# Mutating a nanobody against a DUF3617 family protein

The surface this nanobody covered had two neighbouring parts: a helical stretch running into a hydrophobic loop, and a set of β-strands. The target was a DUF3617 family protein from a Verrucomicrobiota bacterium.

Target sequence: MNLNPGYIWKRGWAVLVLCMLALGSASARAGDFKFEAQLVWATDDEKSPDNKHKPVDEETRKVFENLPLKWKHFFEVKRETSTVSKGGSKKMAMSERCSIEIRHIEGQKFEVTLFGSKDKVCSKQTQTLEKGKSLVVGGNAPNKTAWLVVLKRIE

Starting nanobody: QVQLVESGGGLVQAGGSLRLSCAASGRTFGISMTAWFRQAPGKEREFVAAVHSSGSTDYADSVKGRFTISRDNAKNTVFLQMNSLKPEDTAVYYCAAIFYRQTPNFITIEIYWGQGTQVTVSS

Folding the sequences together gives this model.
């Protein structure tokens, strides 16, 4: 595209290149990875302590109900989407006491770190996270409850 | 890791039968549960059936008595036998493999999805 000075803007090809670059900028971010994280509150109580929390969707509920988990009810507290650059990392603050960090290692391998209160590392593990894979990590909380982070690779 | 390939979908008339297969390859040891979900156009993905590593099963109410989930461990394949099919069974059917691990301090659940297979039930 780097042409002589008198030429650069007047042809349809230049317009197409700019359109392709704008579209390519939106769609050609090769190596970028997109994740959705849901913070889930697990409890035996039928009601969340906050009316703004809603039950998890049926997919998540049925997976949890069919596993030997300690809790009977699960509420979505927060949902966030973020992008991790190739070779980069992203830390998502899910609450004041829960953060999840995703660091790209190579290929489809990521290091996933779960932080608790005061940035205490609660879990750190390397996972192969293919597009569409979900990973749930979590730990116990006071009063026989738990927080779980449902992490899904979207792209 | 784990790859899941669904097969056996297709077009069938109401009252007919289809048998779906979910073949697992790669890391197949330690799967805690294999499940079928389905998604009709414009609807949320919904649970159909599950088979646990113990062999116990669970079904959505809408399919009980018509659908049977089974597992062939030698082939790492889970089947969904669908009988007495109705137009409302029309959907993309997805297989999921779930790994569950709990330590005293942590819970980890890995969920792998297949690409889906279309089932269309005509009236």
């Amino acid at each position: 595209m780097n042409l002589n000075p008198g030429y650069i803007w007047k042809r349809g090809w230049a317009v197409l290149v700019l359109c392709m670059l704008a579209l390519g900028s939106a769609s050609a971010r090769a190596g970028d990875f997109k994740f959705e994280a849901q913070l889930v509150w697990a409890t035996d109580d039928e009601k969340s302590p906050d009316n703004k929390h809603k039950p998890v969707d049926e997919e998540t509920r049925k997976v949890f109900e069919n596993l030997p988990l300690k809790w009977k009810h699960f509420f979505e507290v927060k949902r966030e989407t973020s992008t991790v650059s190739k070779g980069g990392s992203k830390k998502m603050a899910m609450s004041e006491r829960c953060s999840i960090e995703i660091r790209h290692i190579e290929g489809q391998k990521f290091e996933v770190t779960l932080f608790g209160s005061k940035d205490k590392v609660c879990s750190k593990q390397t996972q192969t996270l293919e597009k569409g894979k979900s990973l749930v990590v979590g730990g116990n909380a006071p009063n026989k409850t738990a927080w779980l982070v449902v992490l899904k690779r979207i792209e | 890791q784990v790859q899941l390939v669904e097969s056996g979908g297709g077009l069938v008339q109401a009252g007919g039968s289809l048998r779906l297969s979910c073949a697992a390859s790669g890391r197949t040891f330690g799967i805690s549960m294999t499940a079928w979900f389905r998604q009709a156009p414009g609807k949320e993905r919904e649970f159909v059936a599950a088979v646990h590593s113990s062999g116990s099963t669970d079904y959505a109410d809408s399919v009980k008595g018509r659908f049977t989930i089974s597992r062939d461990n030698a082939k790492n394949t889970v089947f969904l036998q669908m009988n007495s099919l109705k137009p409302e069974d029309t959907a993309v059917y997805y297989c999921a493999a779930i790994f569950y691990r709990q330590t005293p301090n942590f819970i980890t659940i890995e969920i792998y999805w297949g690409q889906g297979t279309q089932v269309t039930v005509s009236s």

Numbering is sequential along each chain, with no antibody scheme applied. The binder's CDR3 paired its backbone with the target's S134, V136 and G138, while CDR1, CDR2 and several framework residues lay against the helix. All structures and effects here were computed, not measured by experiment.

Each trial made one mutation in the template, meaning the best design up to that point.

## Trial 1: I107A

The binder's I107, in CDR3, rested against target L69 and W71 and made a backbone hydrogen bond with G138. The predicted interface for I107A was far worse than the template's. No reliable pose emerged, so there were no new contacts to read. Alanine was probably too small to cover this hydrophobic patch.

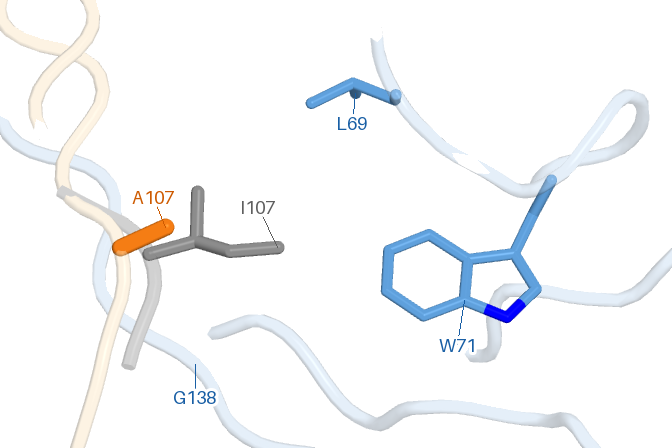
I107A laid onto the template's pose near target L69, W71 and G138, with the old side chain gray, the new one orange and target residues blue. The close-ups each come from a single predicted structure, whose polar contacts are dashed; the discussion ignores those that don't recur across predictions.

## Trial 2: D58T

The binder's D58, in CDR2, only grazed target N66. D58T was predicted to strengthen binding and became the template. The threonine hydrogen-bonded to N66, and binder I107 traded its contact with W71 for one with L148. The new bond to the helix plausibly explained the gain.

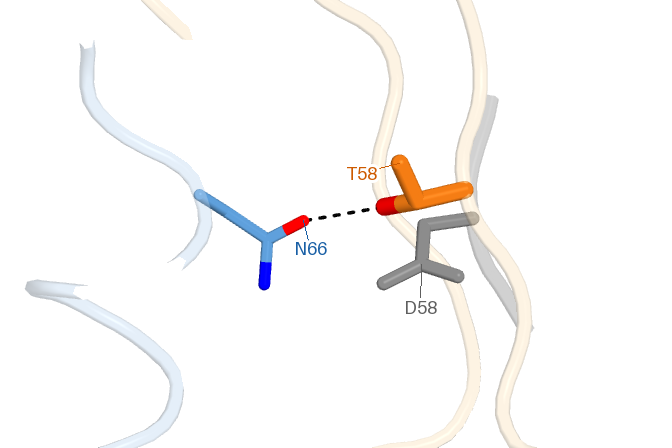
D58T beside target N66.

## Trial 3: I111S

In CDR3, I111 packed against target V63 and S134 and paired with the S134 backbone. Had I111S gone ahead, the template would have been the better predicted binder by far. Serine kept the backbone bond but lost the packing, and a new hydrogen bond from binder E110 to Q127 did not compensate. Strand pairing apparently needed hydrophobic contact alongside it.

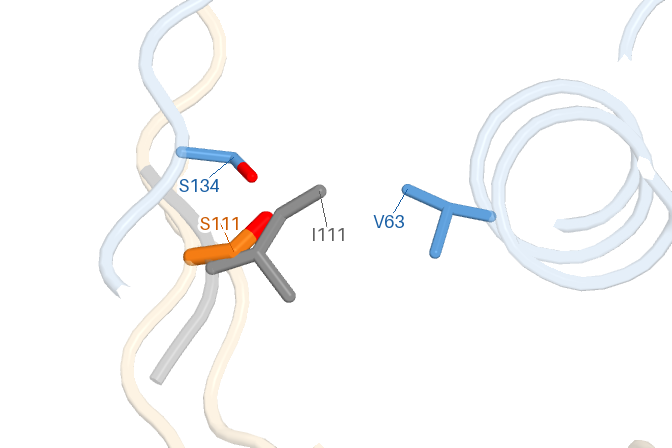
I111S with target V63 and S134.

## Trial 4: I98Y

I98, near the start of CDR3, lay against target V63 and L67. I98Y seemed to diminish predicted affinity sharply. Tyrosine reached the same residues, but framework F37 lost its contact with K62, and F47 its backbone hydrogen bond to target E58. The larger ring may have pushed the framework away from the helix.

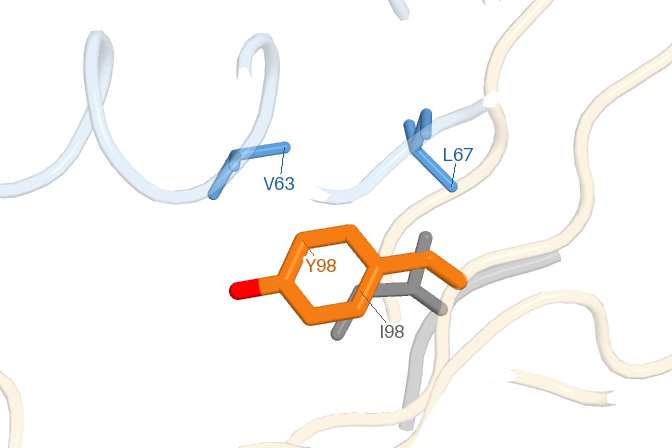
I98Y with target V63 and L67.

## Trial 5: E110V

The binder's E110, in CDR3, lay against target K133 and formed a salt bridge with it. The modelled interface for E110V came out worse than the template's. Valine only brushed Q127, K133, S134 and L135, so the likely cost was a charge pair lost with little packing in return.

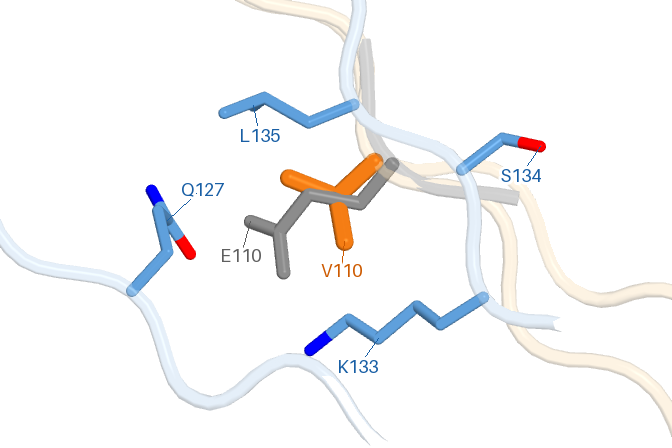
E110V among target Q127, K133, S134 and L135.

## Trial 6: I109E

I109, in CDR3, nestled against target F64, L67 and V136 and paired with the V136 backbone. I109E was predicted to weaken binding greatly, and the variant could not be placed with confidence. Burying a carboxylate among nonpolar side chains means stripping away its water without supplying a partner, which probably happened here.

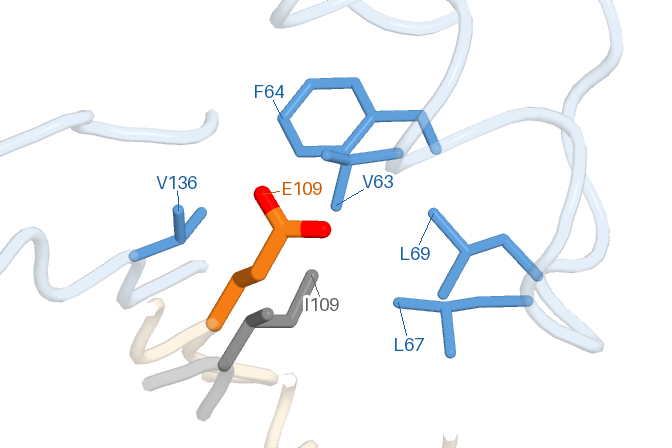
I109E laid onto the template's pose near target V63, F64, L67, L69 and V136.

## Trial 7: T108I

The binder's T108, in CDR3, hydrogen-bonded to target Q125. If T108I were adopted, the template would be expected to remain much the better binder. The variant took a different pose, with I108 against L67 and V136, residues that I109 had covered. An extra hydrophobic side chain may have upset which face of the loop turned toward that patch.

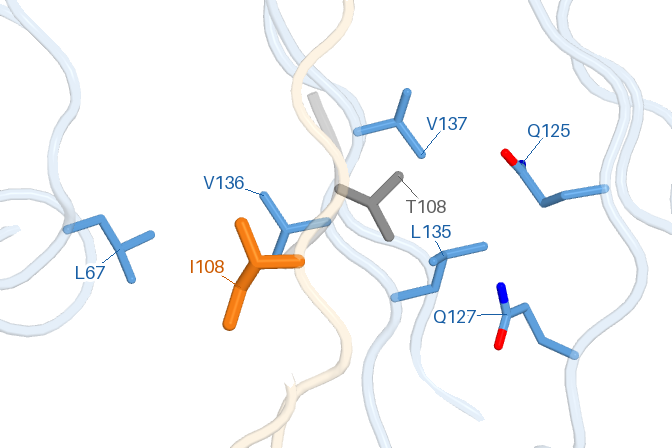
T108I with target L67, Q125, Q127, V136 and V137.

## Trial 8: Y100L

Y100, in CDR3, covered the target's loop at L67, P68 and L69. Y100L seemed to leave predicted affinity about intact, and the template stayed. Leucine reached all the same loop residues, though some contacts shifted elsewhere. This suggested that hydrophobic coverage mattered more than the ring or its hydroxyl.

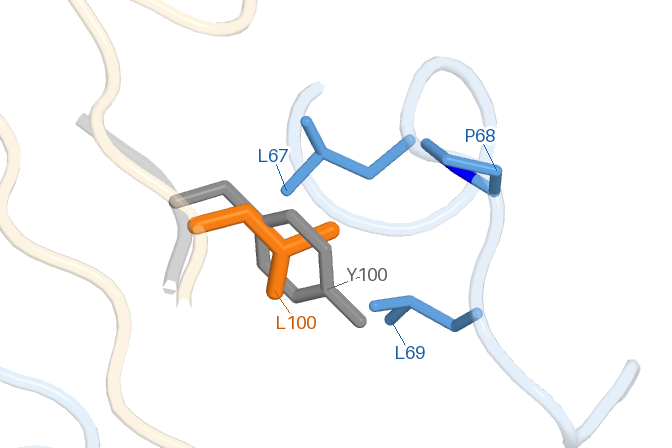
Y100L against target L67, P68 and L69.

## Trial 9: A50Q

The binder's A50, in CDR2, had no consistent contact with the target. The computed interface for A50Q was much poorer than the template's. Glutamine reached target N66, but the hydrogen bond from binder T58 to N66 disappeared. The longer side chain probably crowded a spot that its neighbours already served well.

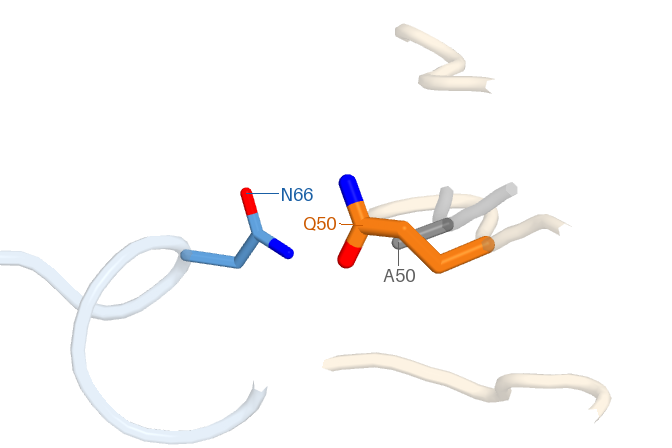
A50Q beside target N66.

## Trial 10: Y100I

The template still had Y100 spread over target L67, P68 and L69. Y100I was predicted to weaken binding substantially. Isoleucine held only L67, and binder F37 lost E59 and K62. Since leucine had been tolerated, shape was the likely problem: isoleucine branches nearer the backbone and apparently could not span the loop.

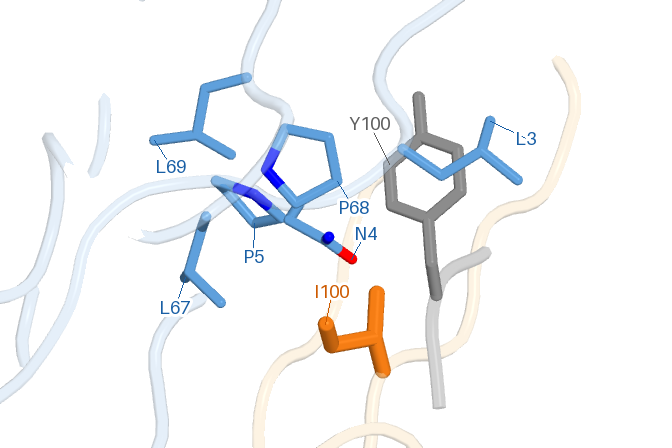
Y100I near target L67, P68 and L69.

## Trial 11: I107F

In this template, binder I107 touched target L148 and paired with the G138 backbone. With I107F in place, the template would be roughly matched as a predicted binder, so it was retained. Phenylalanine kept the backbone bond and contacted L69, W71, G138 and L148, while binder T108 lost its hydrogen bond to Q125. The wider packing may have been offset by that loss.

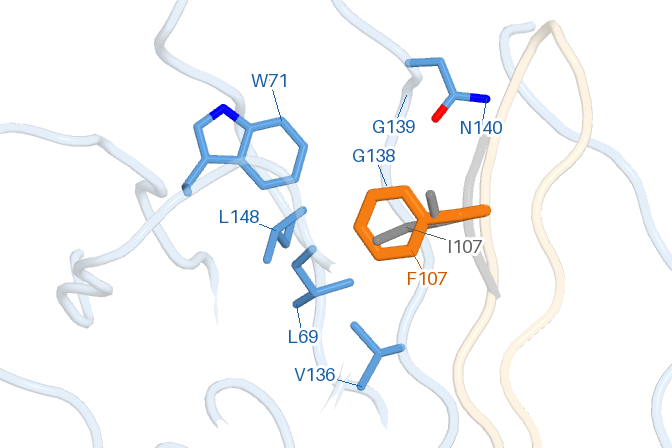
I107F among target L69, W71, G138 and L148.

## Trial 12: F106L

The binder's F106, in CDR3, rested on target S123. F106L appeared to enhance predicted affinity and was carried forward. Leucine also rested on S123, and binder I107 moved from L148 back to W71. The smaller side chain may have let the loop settle better, but the contacts gave no clear explanation.

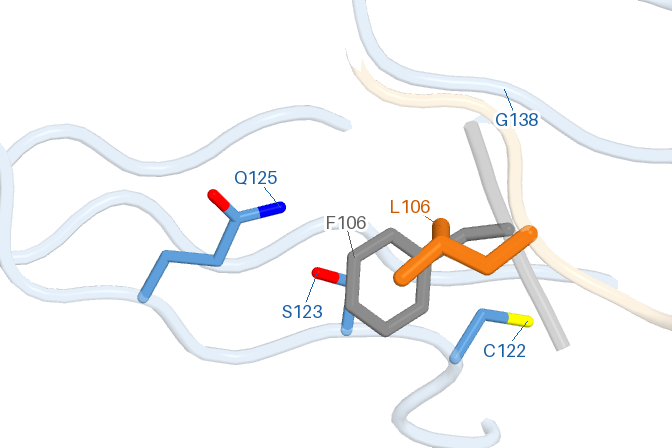
F106L near target C122, S123, Q125 and G138.

## Trial 13: I109Y

Binder I109 still sat against target F64, L67 and V136. The predicted interface for I109Y fell far short of the template's. The pose shifted: tyrosine contacted V63, S134, V136 and V150, and its backbone paired with S134 instead of V136. The ring was probably too large for the original site and forced the strand out of register.

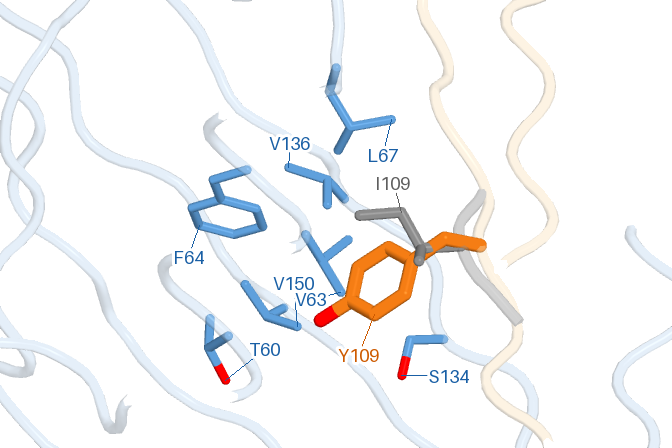
I109Y, with the old binder laid onto the new pose, near target V63, F64, L67, S134, V136 and V150.

## Trial 14: Y112N

Y112, at the end of CDR3, lay against target K133 and hydrogen-bonded to it. Y112N was computed to strengthen binding, making it the new template. Asparagine kept the contact without the hydrogen bond, while binder I109 gained L69 and E110 gained Q127. Removing the ring perhaps let the neighbouring residues sit closer to the target.

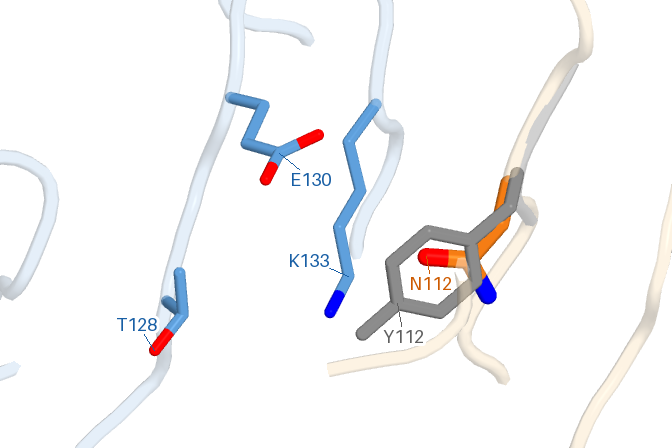
Y112N near target T128, E130 and K133.

## Trial 15: I98R

By now the binder's I98 packed only against target L67. Had I98R been taken up, the template would have been expected to bind far better. Arginine kept L67 and hydrogen-bonded to the backbone of K62, V63 and E65, but binder M33 lost N66 and L67. As with tyrosine, a larger side chain seemed to disturb the surrounding fit, and new hydrogen bonds did not rescue it.

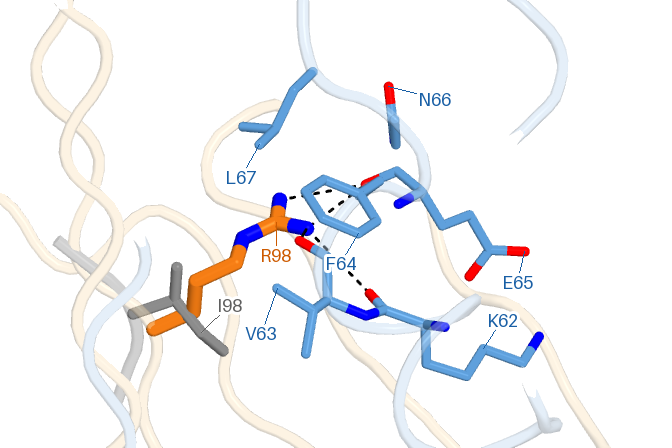
I98R along target K62, V63, E65, N66 and L67.

## Trial 16: E110N

The binder's E110 touched target Q127 and K133 and retained its salt bridge to the lysine. E110N seemed to reduce predicted affinity. Asparagine hydrogen-bonded to Q127, and binder N112 to K133, but the salt bridge was gone. With both a nonpolar and a neutral polar replacement faring worse, the negative charge was probably what counted.

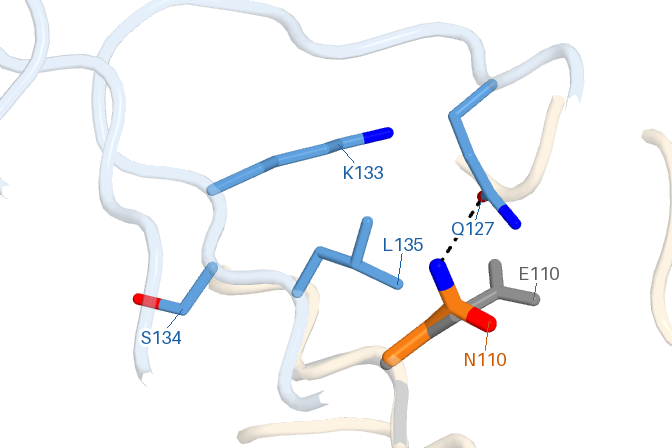
E110N with target Q127, K133, S134 and L135.

## Trial 17: I111H

Binder I111 still packed against target V63 and S134 and paired with the S134 backbone. The modelled interface for I111H was much worse than the template's. Histidine kept all those contacts, and binder E110 merely lost its touch on Q127, so the contacts hardly explained the size of the drop. Together with the serine result, it suggested that polar side chains suited this site poorly.

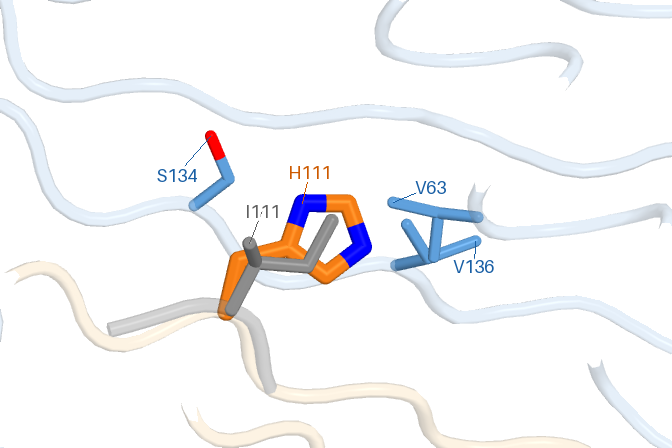
I111H with target V63, S134 and V136.

## The final design

The best design carried D58T, F106L and Y112N, and was predicted to bind far better than the starting nanobody, with a confidently modelled interface.

Final sequence: QVQLVESGGGLVQAGGSLRLSCAASGRTFGISMTAWFRQAPGKEREFVAAVHSSGSTTYADSVKGRFTISRDNAKNTVFLQMNSLKPEDTAVYYCAAIFYRQTPNLITIEINWGQGTQVTVSS

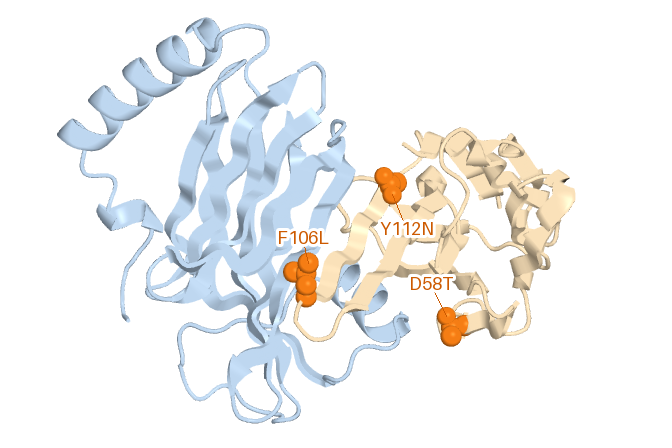
The final complex, with the target pale blue, the binder pale orange and the side chains that differ from the start as orange spheres.

## What this target wants from a binder

The predictions favored a CDR3 that paired with the target's S134, V136 and G138 and presented hydrophobic side chains at binder positions 107, 109 and 111. Position 107 needed bulk, with isoleucine or phenylalanine serving about equally. At 109 and 111, isoleucine beat every replacement tried. Between them, the predictions preferred threonine at 108, facing target Q125, and a negative charge at 110, facing K133.

On the helix and loop, they favored a compact hydrophobic residue at binder position 98, tyrosine or leucine at 100, and a small residue at 50 with threonine at 58 to bond with target N66. At the flanking positions, leucine at 106 and asparagine at 112 did better than the original aromatics.

The changes they disfavored were shrinking 107 to alanine, putting charged or polar side chains at 109 or 111, enlarging 50, 98 or 109, placing isoleucine at 100 or 108, and neutralizing 110.